Scientist: The target is a putative DNA-binding protein from Desulfovibrio sp. TomC, possibly a single domain of it, and the binder is an antibody Fv.

The target sequence is MEPVIRRHALVGIDRARATLDGGQLYALDIVPEGLVLIRVMVDTGAQRYVLQPENGQPPRHYPFASSGLTSLGRVVWVIQEL

The starting design is VH: EVQLVESGGGLVQPGGSLRLSCATSGYTSDFYYIHWVRQAPGKGLEWVASIFNLVDYTNYNQRFKGRFTISLDKSKRTAYLQMNSLRAEDTAVYYCASRQGSIFQYWGQGTLVTVSS VL: DIQMTQSPSSLSASVGDRVTITCRASQSLLYNGRNYLHWYQQKPGKAPKVLISYASSLESGVPSRFSGSGSGTDFTLTISSLQPEDFATYYCQHNYGSRATFGQGTKVEIK

This is the structural model for those sequences.
Amino acid sequence: MEPVIRRHALVGIDRARATLDGGQLYALDIVPEGLVLIRVMVDTGAQRYVLQPENGQPPRHYPFASSGLTSLGRVVWVIQEL
Amino acid sequence: EVQLVESGGGLVQPGGSLRLSCATSGYTSDFYYIHWVRQAPGKGLEWVASIFNLVDYTNYNQRFKGRFTISLDKSKRTAYLQMNSLRAEDTAVYYCASRQGSIFQYWGQGTLVTVSS
Amino acid sequence: DIQMTQSPSSLSASVGDRVTITCRASQSLLYNGRNYLHWYQQKPGKAPKVLISYASSLESGVPSRFSGSGSGTDFTLTISSLQPEDFATYYCQHNYGSRATFGQGTKVEIK
Repeated sequence: MEPVIRRHALVGIDRARATLDGGQLYALDIVPEGLVLIRVMVDTGAQRYVLQPENGQPPRHYPFASSGLTSLGRVVWVIQEL
Repeated sequence: EVQLVESGGGLVQPGGSLRLSCATSGYTSDFYYIHWVRQAPGKGLEWVASIFNLVDYTNYNQRFKGRFTISLDKSKRTAYLQMNSLRAEDTAVYYCASRQGSIFQYWGQGTLVTVSS
Repeated sequence: DIQMTQSPSSLSASVGDRVTITCRASQSLLYNGRNYLHWYQQKPGKAPKVLISYASSLESGVPSRFSGSGSGTDFTLTISSLQPEDFATYYCQHNYGSRATFGQGTKVEIK
């Protein structure tokens, strides 16, 4: 998350907005990795979520029906030094 | 650097209760993802519980069947493990640990809990 | 839940020996091209320390005599030339989301 969220940043998570919308950052508990803050893309044609790491690692794919992904909420603000 | 310091261990009778503390410092933006892991004398490591305090997300090892509760006080930067209805088999060193993704990167030195008559 | 079994439970070896420890999982730990199996070293009276992540990636500051291999369900930690400071207990670890599971451990004693 460093290009968008620096290591010393404070983040705000809105758990009421846990539904995964394309292009947004979320706090997720994913199998097997565990807790991540990651950008989610929605591929309606393939019926899966695509998790986009910021560091150039390959995206991770989770079918909509997967039980291996729990949304904890959307990242809605970040406070960090300019 | 991340630092974790456990306290609150000691001798307690069966059926008793004890609250462990894990004081944390040096955290970055993933500061609030704390785990408790225990180790009975001469035995292996056993995961107990985790908390992601930004959204009050907790997980427990079902083996402890609601006897243990993890919590975190952000203002004190301290995680807690409340242990109730203690049994002799709960005798162990209790570690708090901070997880980076899939890996337990930072550990405290542990606090000993002895459950004995 | 995924069960992990280490072999052997303990071993004794001489300085300079090659030591091999295995970890077998009840299900594949390979997800999206990565093996979610990690190795830790614990010396007496100390907290565990991660040695190898994702089956084969050597952590910073860990001597090159340590290596990890394997994929899927079968994994191996190797110490190519055992040193006196390698007296410790070694654990494999996997997580399933926030939950974590450790192998029962392998105690390595130096003679």

Where does the antibody sit?

Colleague: Every structure and binding outcome discussed here comes from computational prediction, not measurement. The site spans target strands carrying V11, I13, D29, L35 and L72, the loop from V31 to G34, and another loop around R7. Numbering is sequential along each chain. Antibody residues are labelled VH or VL; the rest are the target's.

Scientist: The starting design is our baseline. What does VL G97D do? That glycine forms a backbone-to-backbone hydrogen bond with P32.

Colleague: It is a predicted loss. No reliable pose emerges, so I can only infer that a side chain crowds this close backbone approach, or that its charge sits poorly near D29.

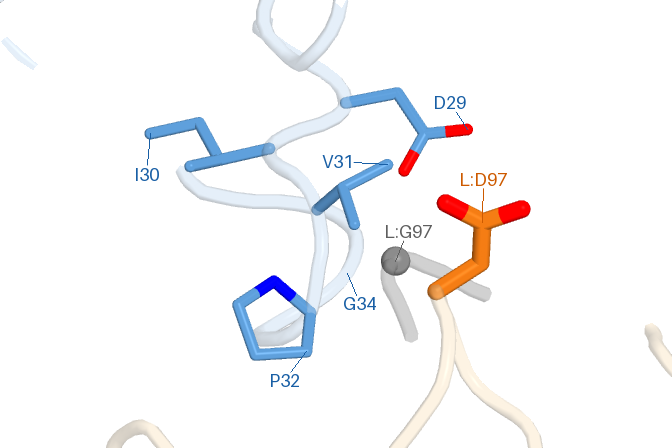
VL G97D near D29, V31 and P32, with the old residue gray, the new one orange and the target's residues blue. Only one of the repeated predictions is pictured each time, with dashes for its possible hydrogen bonds; the description keeps to bonds found in a majority of the models.

Scientist: And VH V55G/Y57R/S102A? The valine rests against I13, R15 and L72, the tyrosine hydrogen-bonds to D29 and contacts L72, and the serine grazes E33.

Colleague: That candidate is far inferior by the score, and its placement is uncertain. Stripping hydrophobic cover from I13 and L72 may be costly, but the substitutions cannot be judged separately.

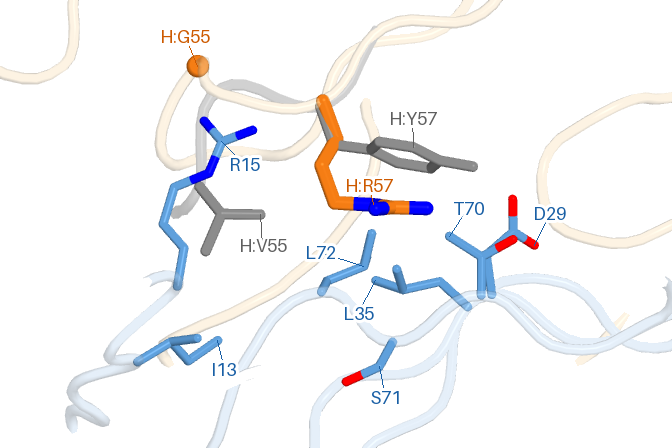
VH V55G/Y57R laid onto the earlier design's pose, near I13, R15, D29 and L72.

Scientist: VL N95 hydrogen-bonds to the backbone of P32 and E33. How does VL N95Y fare?

Colleague: It is predicted to diminish binding sharply. There is no dependable pose, but a bulky ring probably cannot reproduce the small amide's bonds to this loop.

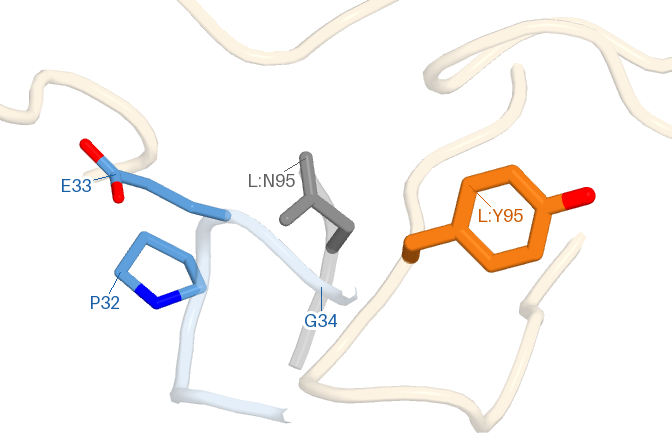
VL N95Y beside P32, E33 and G34.

Scientist: What about VH F52Y/G101N with VL Y54R? VH F52 lies against I13, L35 and L72, VH G101 brushes E33, and VL Y54 hydrogen-bonds to E33.

Colleague: The combination is computed to be unfavorable, with no trustworthy contacts to inspect. A hydroxyl may suit that nonpolar patch poorly, though either other substitution could be responsible.

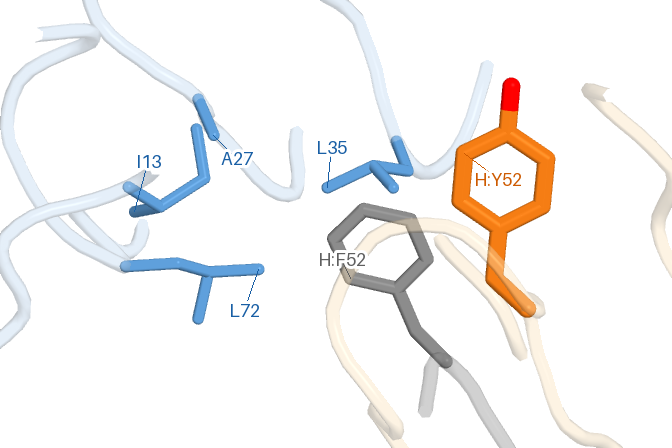
VH F52Y with I13, L35 and L72.

Scientist: Take VH F52I with VL R34K/N95V. Besides the phenylalanine's packing and the asparagine's bonds to the loop, this alters an arginine close to the like-charged R60.

Colleague: It comes out as a predicted loss, with the pose unresolved. Lysine keeps the positive charge and valine's side chain cannot hydrogen-bond, so the candidate may retain a repulsion while giving up an anchor. Isoleucine's own effect is unknown.

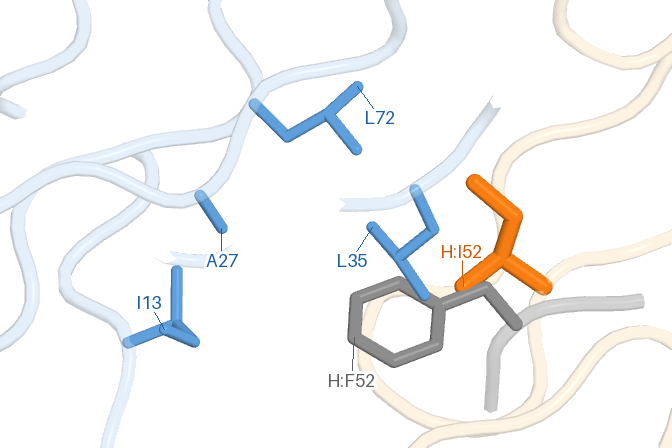
VH F52I facing I13, A27, L35 and L72.

Scientist: VL Y36 lies against P32 and E33 and hydrogen-bonds to the latter. What happens with VL Y36K?

Colleague: There is a large predicted loss, and no convincing pose. Lysine could complement the glutamate's charge, but that apparently cannot replace a ring against proline and a well-placed hydroxyl.

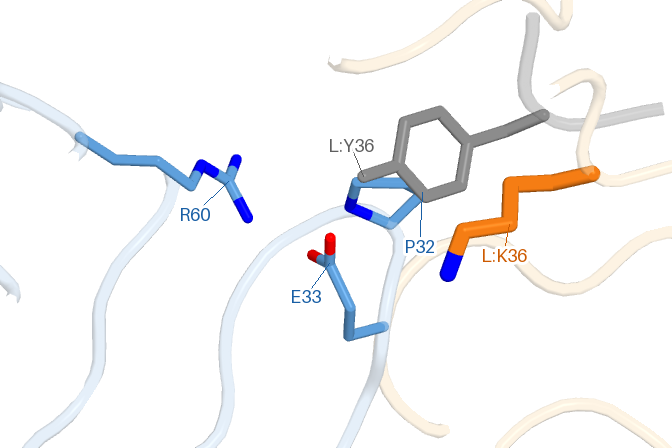
VL Y36K near P32, E33 and R60.

Scientist: And VH F52M alone, where the ring meets I13, L35 and L72?

Colleague: It is inferior by the score. The geometry is uncertain, but hydrophobicity alone seems insufficient; perhaps methionine is too flexible here.

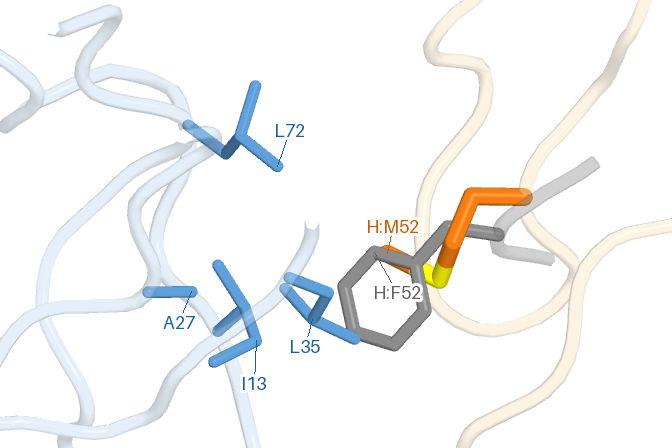
VH F52M alongside I13, L35 and L72.

Scientist: How about VL Y36H, replacing the tyrosine on P32 and E33?

Colleague: It is predicted to diminish binding, though less than lysine, and the starting design remains the baseline. Without a firm pose, my inference is that histidine preserves some ring packing but lacks the hydroxyl's reach to E33.

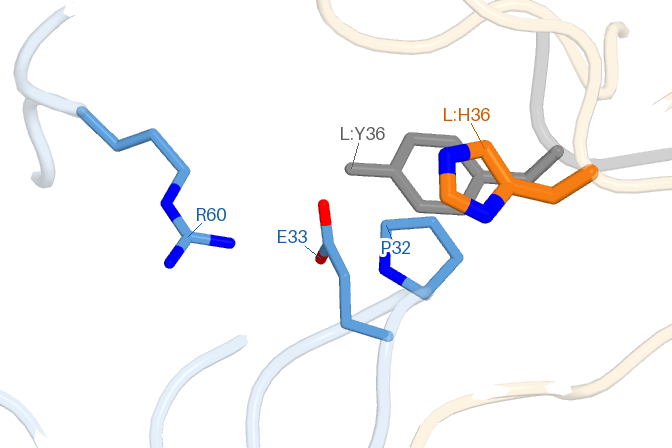
VL Y36H with P32, E33 and R60.

Scientist: VH T28 leans on R7. What does VH T28Q do?

Colleague: It is essentially level with the baseline and is not kept. Glutamine only skims H8, while VH Y57 gains contact with L35 and the VH S102 backbone bonds to E33. These shifts may offset each other.

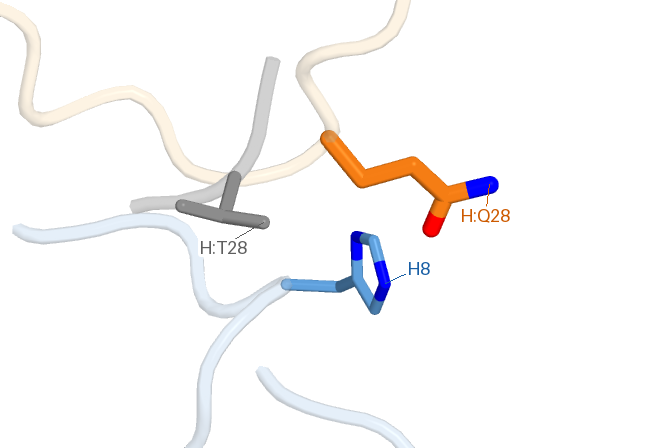
VH T28Q near H8, with the old binder laid onto the new pose.

Scientist: What of VH F52L, at the phenylalanine touching I13, L35 and L72?

Colleague: It is predicted to boost binding and becomes the baseline. Leucine keeps only L35, but VH F31 now meets R7 and L35, and VH T28 trades its R7 packing for a backbone hydrogen bond with H8. VL R34 is no longer close to R60, and VL Y54 loses its bond to E33. Smaller than phenylalanine and less flexible than methionine, leucine may let the whole antibody settle differently.

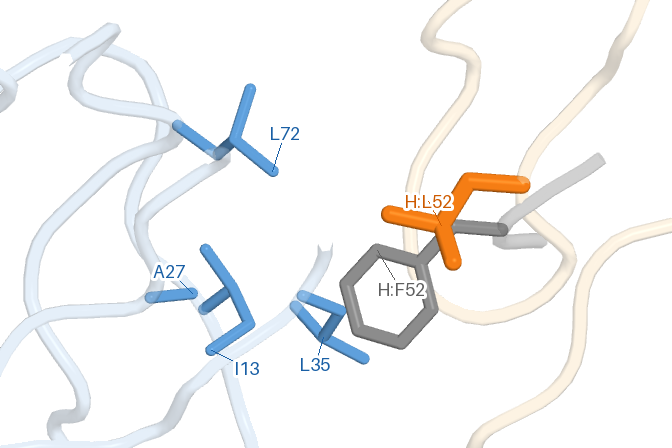
VH F52L opposite I13, A27, L35 and L72.

Scientist: On that baseline, consider VH Y57F with VL N32Y. The tyrosine hydrogen-bonds to D29 and contacts D29, T70 and L72; the asparagine hardly reaches P58 and R60.

Colleague: The pair is superior by the score and is carried forward. VH F57 keeps the packing without the hydrogen bond. VL Y32 lies against R60 and bonds to the H61 backbone, plausibly extending the interface through its longer reach.

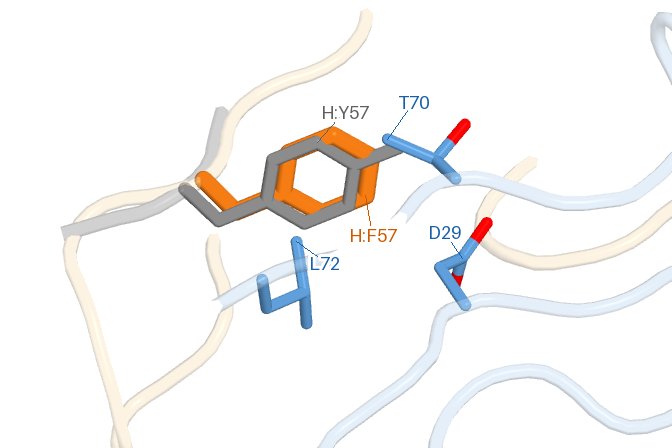
VH Y57F beside D29, T70 and L72.

Scientist: What if VH F57Y returns the hydroxyl to the ring on D29, T70 and L72?

Colleague: The result is computed to be about neutral, so the baseline stays. VH Y57 and VL S98 both gain hydrogen bonds to D29, while the T70 contact drops away. Since the hydroxyl matters little, the preceding gain probably comes from VL N32Y.

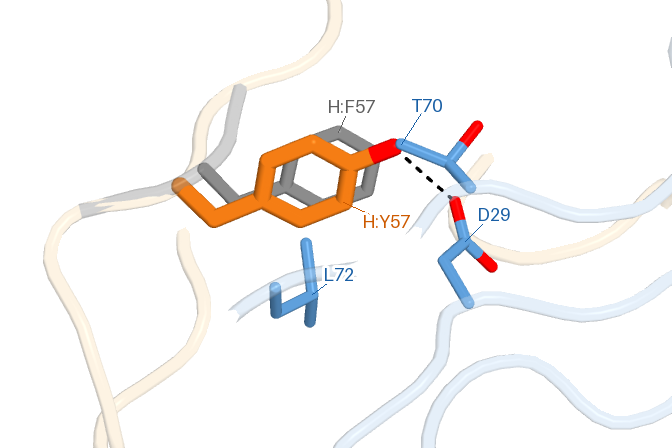
VH F57Y near D29, T70 and L72.

Scientist: And VH Y33H with VL S98N? That tyrosine bonds to D29 and the L35 backbone while contacting G34 and L35. The serine lightly touches D29 and G34.

Colleague: Together they are computed to be strongly unfavorable, with no settled pose. Histidine may fall short of the tyrosine's partners, or asparagine may crowd the loop; this candidate cannot distinguish the two.

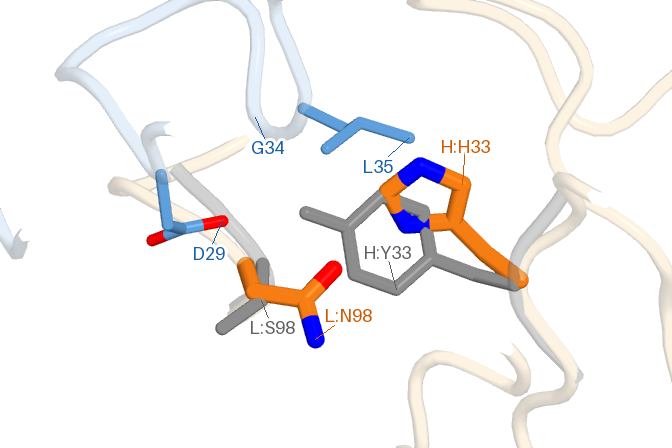
VH Y33H and VL S98N laid onto the earlier design's pose, with D29, G34 and L35.

Scientist: VH F31 contacts R7, V11, L35 and L37. What follows from VH F31S?

Colleague: A large predicted loss. Serine scarcely reaches L35 and L37, VH S29 loses its bond to the R7 backbone, and VH F57 leaves T70, although VH T28 gains contacts with H8. The ring likely fills a largely hydrophobic space that a small polar residue cannot.

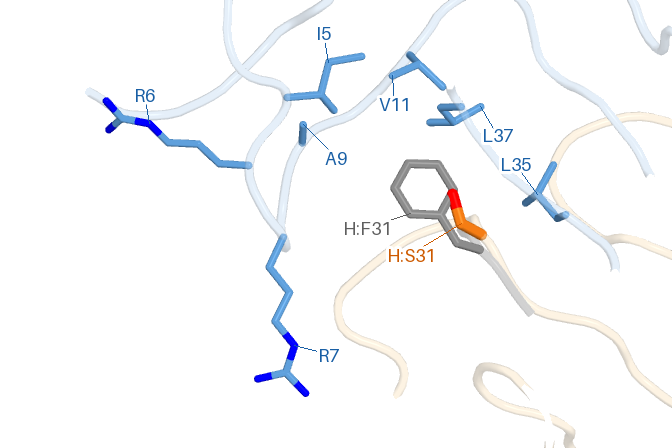
VH F31S among R7, V11, L35 and L37.

Scientist: How does VH L54D with VL Y96G/S98Y compare? The leucine covers V11, I13 and L35, the tyrosine rests on V31, and the serine grazes D29 and G34.

Colleague: It is far inferior by the score and cannot be placed reliably. Burying a charge against nonpolar strands is a plausible cause, but so is removing one ring or inserting another.

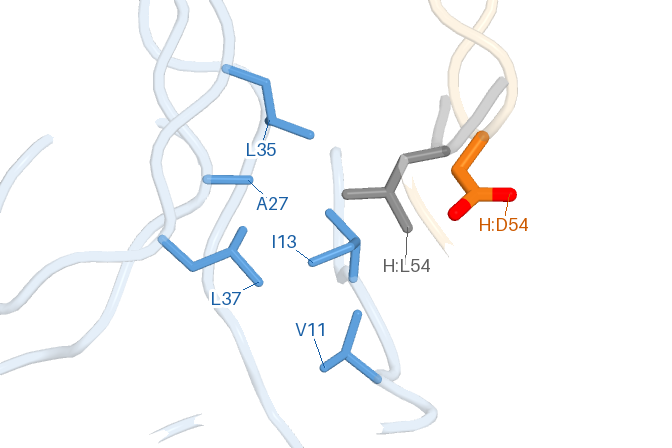
VH L54D laid onto the earlier design's pose, near V11, I13 and L35.

Scientist: What about VH T28V/F57Y/Q100E? The threonine just brushes H8, the phenylalanine contacts D29, T70 and L72, and the glutamine has no consistent target partner.

Colleague: This is a predicted gain and becomes the baseline. VH E100 forms a salt bridge with R7, and VH V28 lies against H8 with a backbone hydrogen bond. VH Y57 and VL S98 bond to D29, while VH Y33 stops doing so. Because the tyrosine alone is about neutral, the contacts at R7 and H8 are the likelier explanation, though their shares are unknown.

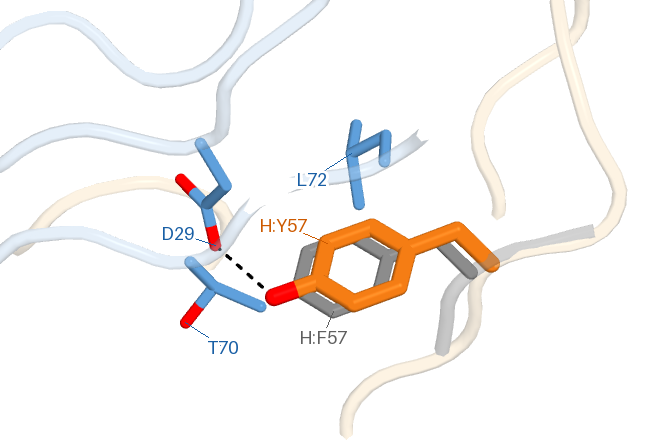
VH F57Y with D29, T70 and L72.

Scientist: From there, what does VH Y57F with VL Y96E do? VH Y57 bonds to D29 and touches L72, and VL Y96 sits on V31.

Colleague: Predicted binding is about unchanged, so neither is kept. VH F57 gives up its hydrogen bond and regains T70, and the glutamate only skims V31 and P32. VH Y33 picks up D29 and G34 as VL S98 loses a D29 bond. The ring on V31 appears dispensable in this setting.

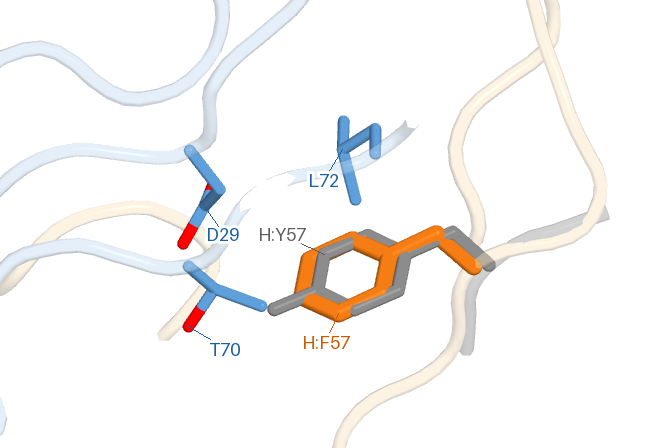
VH Y57F facing D29, T70 and L72.

Scientist: VL S98 hydrogen-bonds to D29 through both backbone and side chain. What about VL S98L?

Colleague: It is predicted to diminish binding greatly, leaving no credible pose. Leucine lacks the hydroxyl and is probably too bulky. The candidates with asparagine or tyrosine here also fit a size limit, though they carry other substitutions.

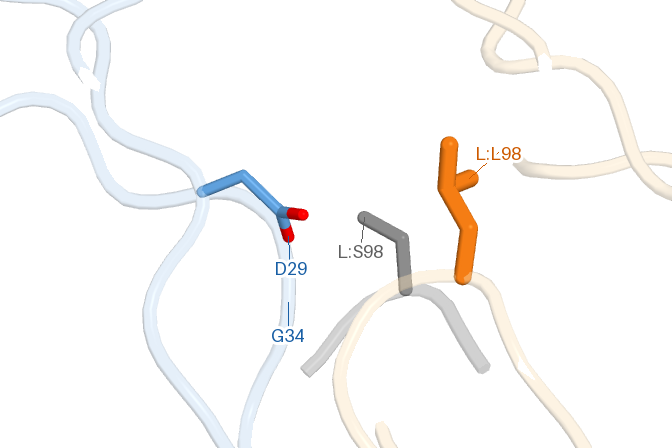
VL S98L beside D29 and G34.

Scientist: Which design is best overall?

Colleague: The one carrying VH T28V/F52L/Q100E and VL N32Y, with VH position 57 back at its original tyrosine. It is far superior to the start by the score, and its interface is predicted with confidence.

Its sequence is VH: EVQLVESGGGLVQPGGSLRLSCATSGYVSDFYYIHWVRQAPGKGLEWVASILNLVDYTNYNQRFKGRFTISLDKSKRTAYLQMNSLRAEDTAVYYCASREGSIFQYWGQGTLVTVSS VL: DIQMTQSPSSLSASVGDRVTITCRASQSLLYYGRNYLHWYQQKPGKAPKVLISYASSLESGVPSRFSGSGSGTDFTLTISSLQPEDFATYYCQHNYGSRATFGQGTKVEIK

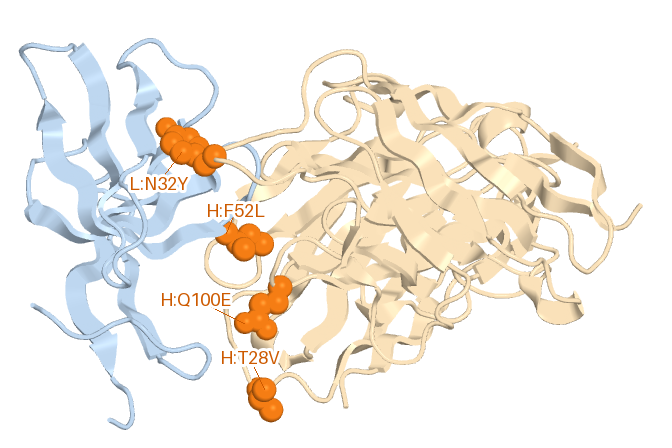
The whole final complex, with the target pale blue, the binder pale orange and side chains that differ from the start as orange spheres.

Scientist: So what does this target want from a binder?

Colleague: The predictions favor well-fitted hydrophobic cover over V11, I13, L35, L37 and L72, supplied by VH F31, VH L52, VH L54, VH V55 and either tyrosine or phenylalanine at VH 57. Shape seems to matter at VH 52, where leucine is preferred to phenylalanine and methionine.

Around D29 and the following loop, they favor tyrosines that both pack and hydrogen-bond, VH Y33 and VL Y36, alongside the compact VL N95, VL G97 and VL S98. At the edges, they favor VL Y32 reaching R60 and H61 and, taken together, nonpolar VH V28 on H8 and acidic VH E100 opposite R7.

They argue against shrinking VH F31, swapping VL Y36 for lysine or histidine, enlarging those compact VL residues and, less certainly, placing charge on the hydrophobic strands.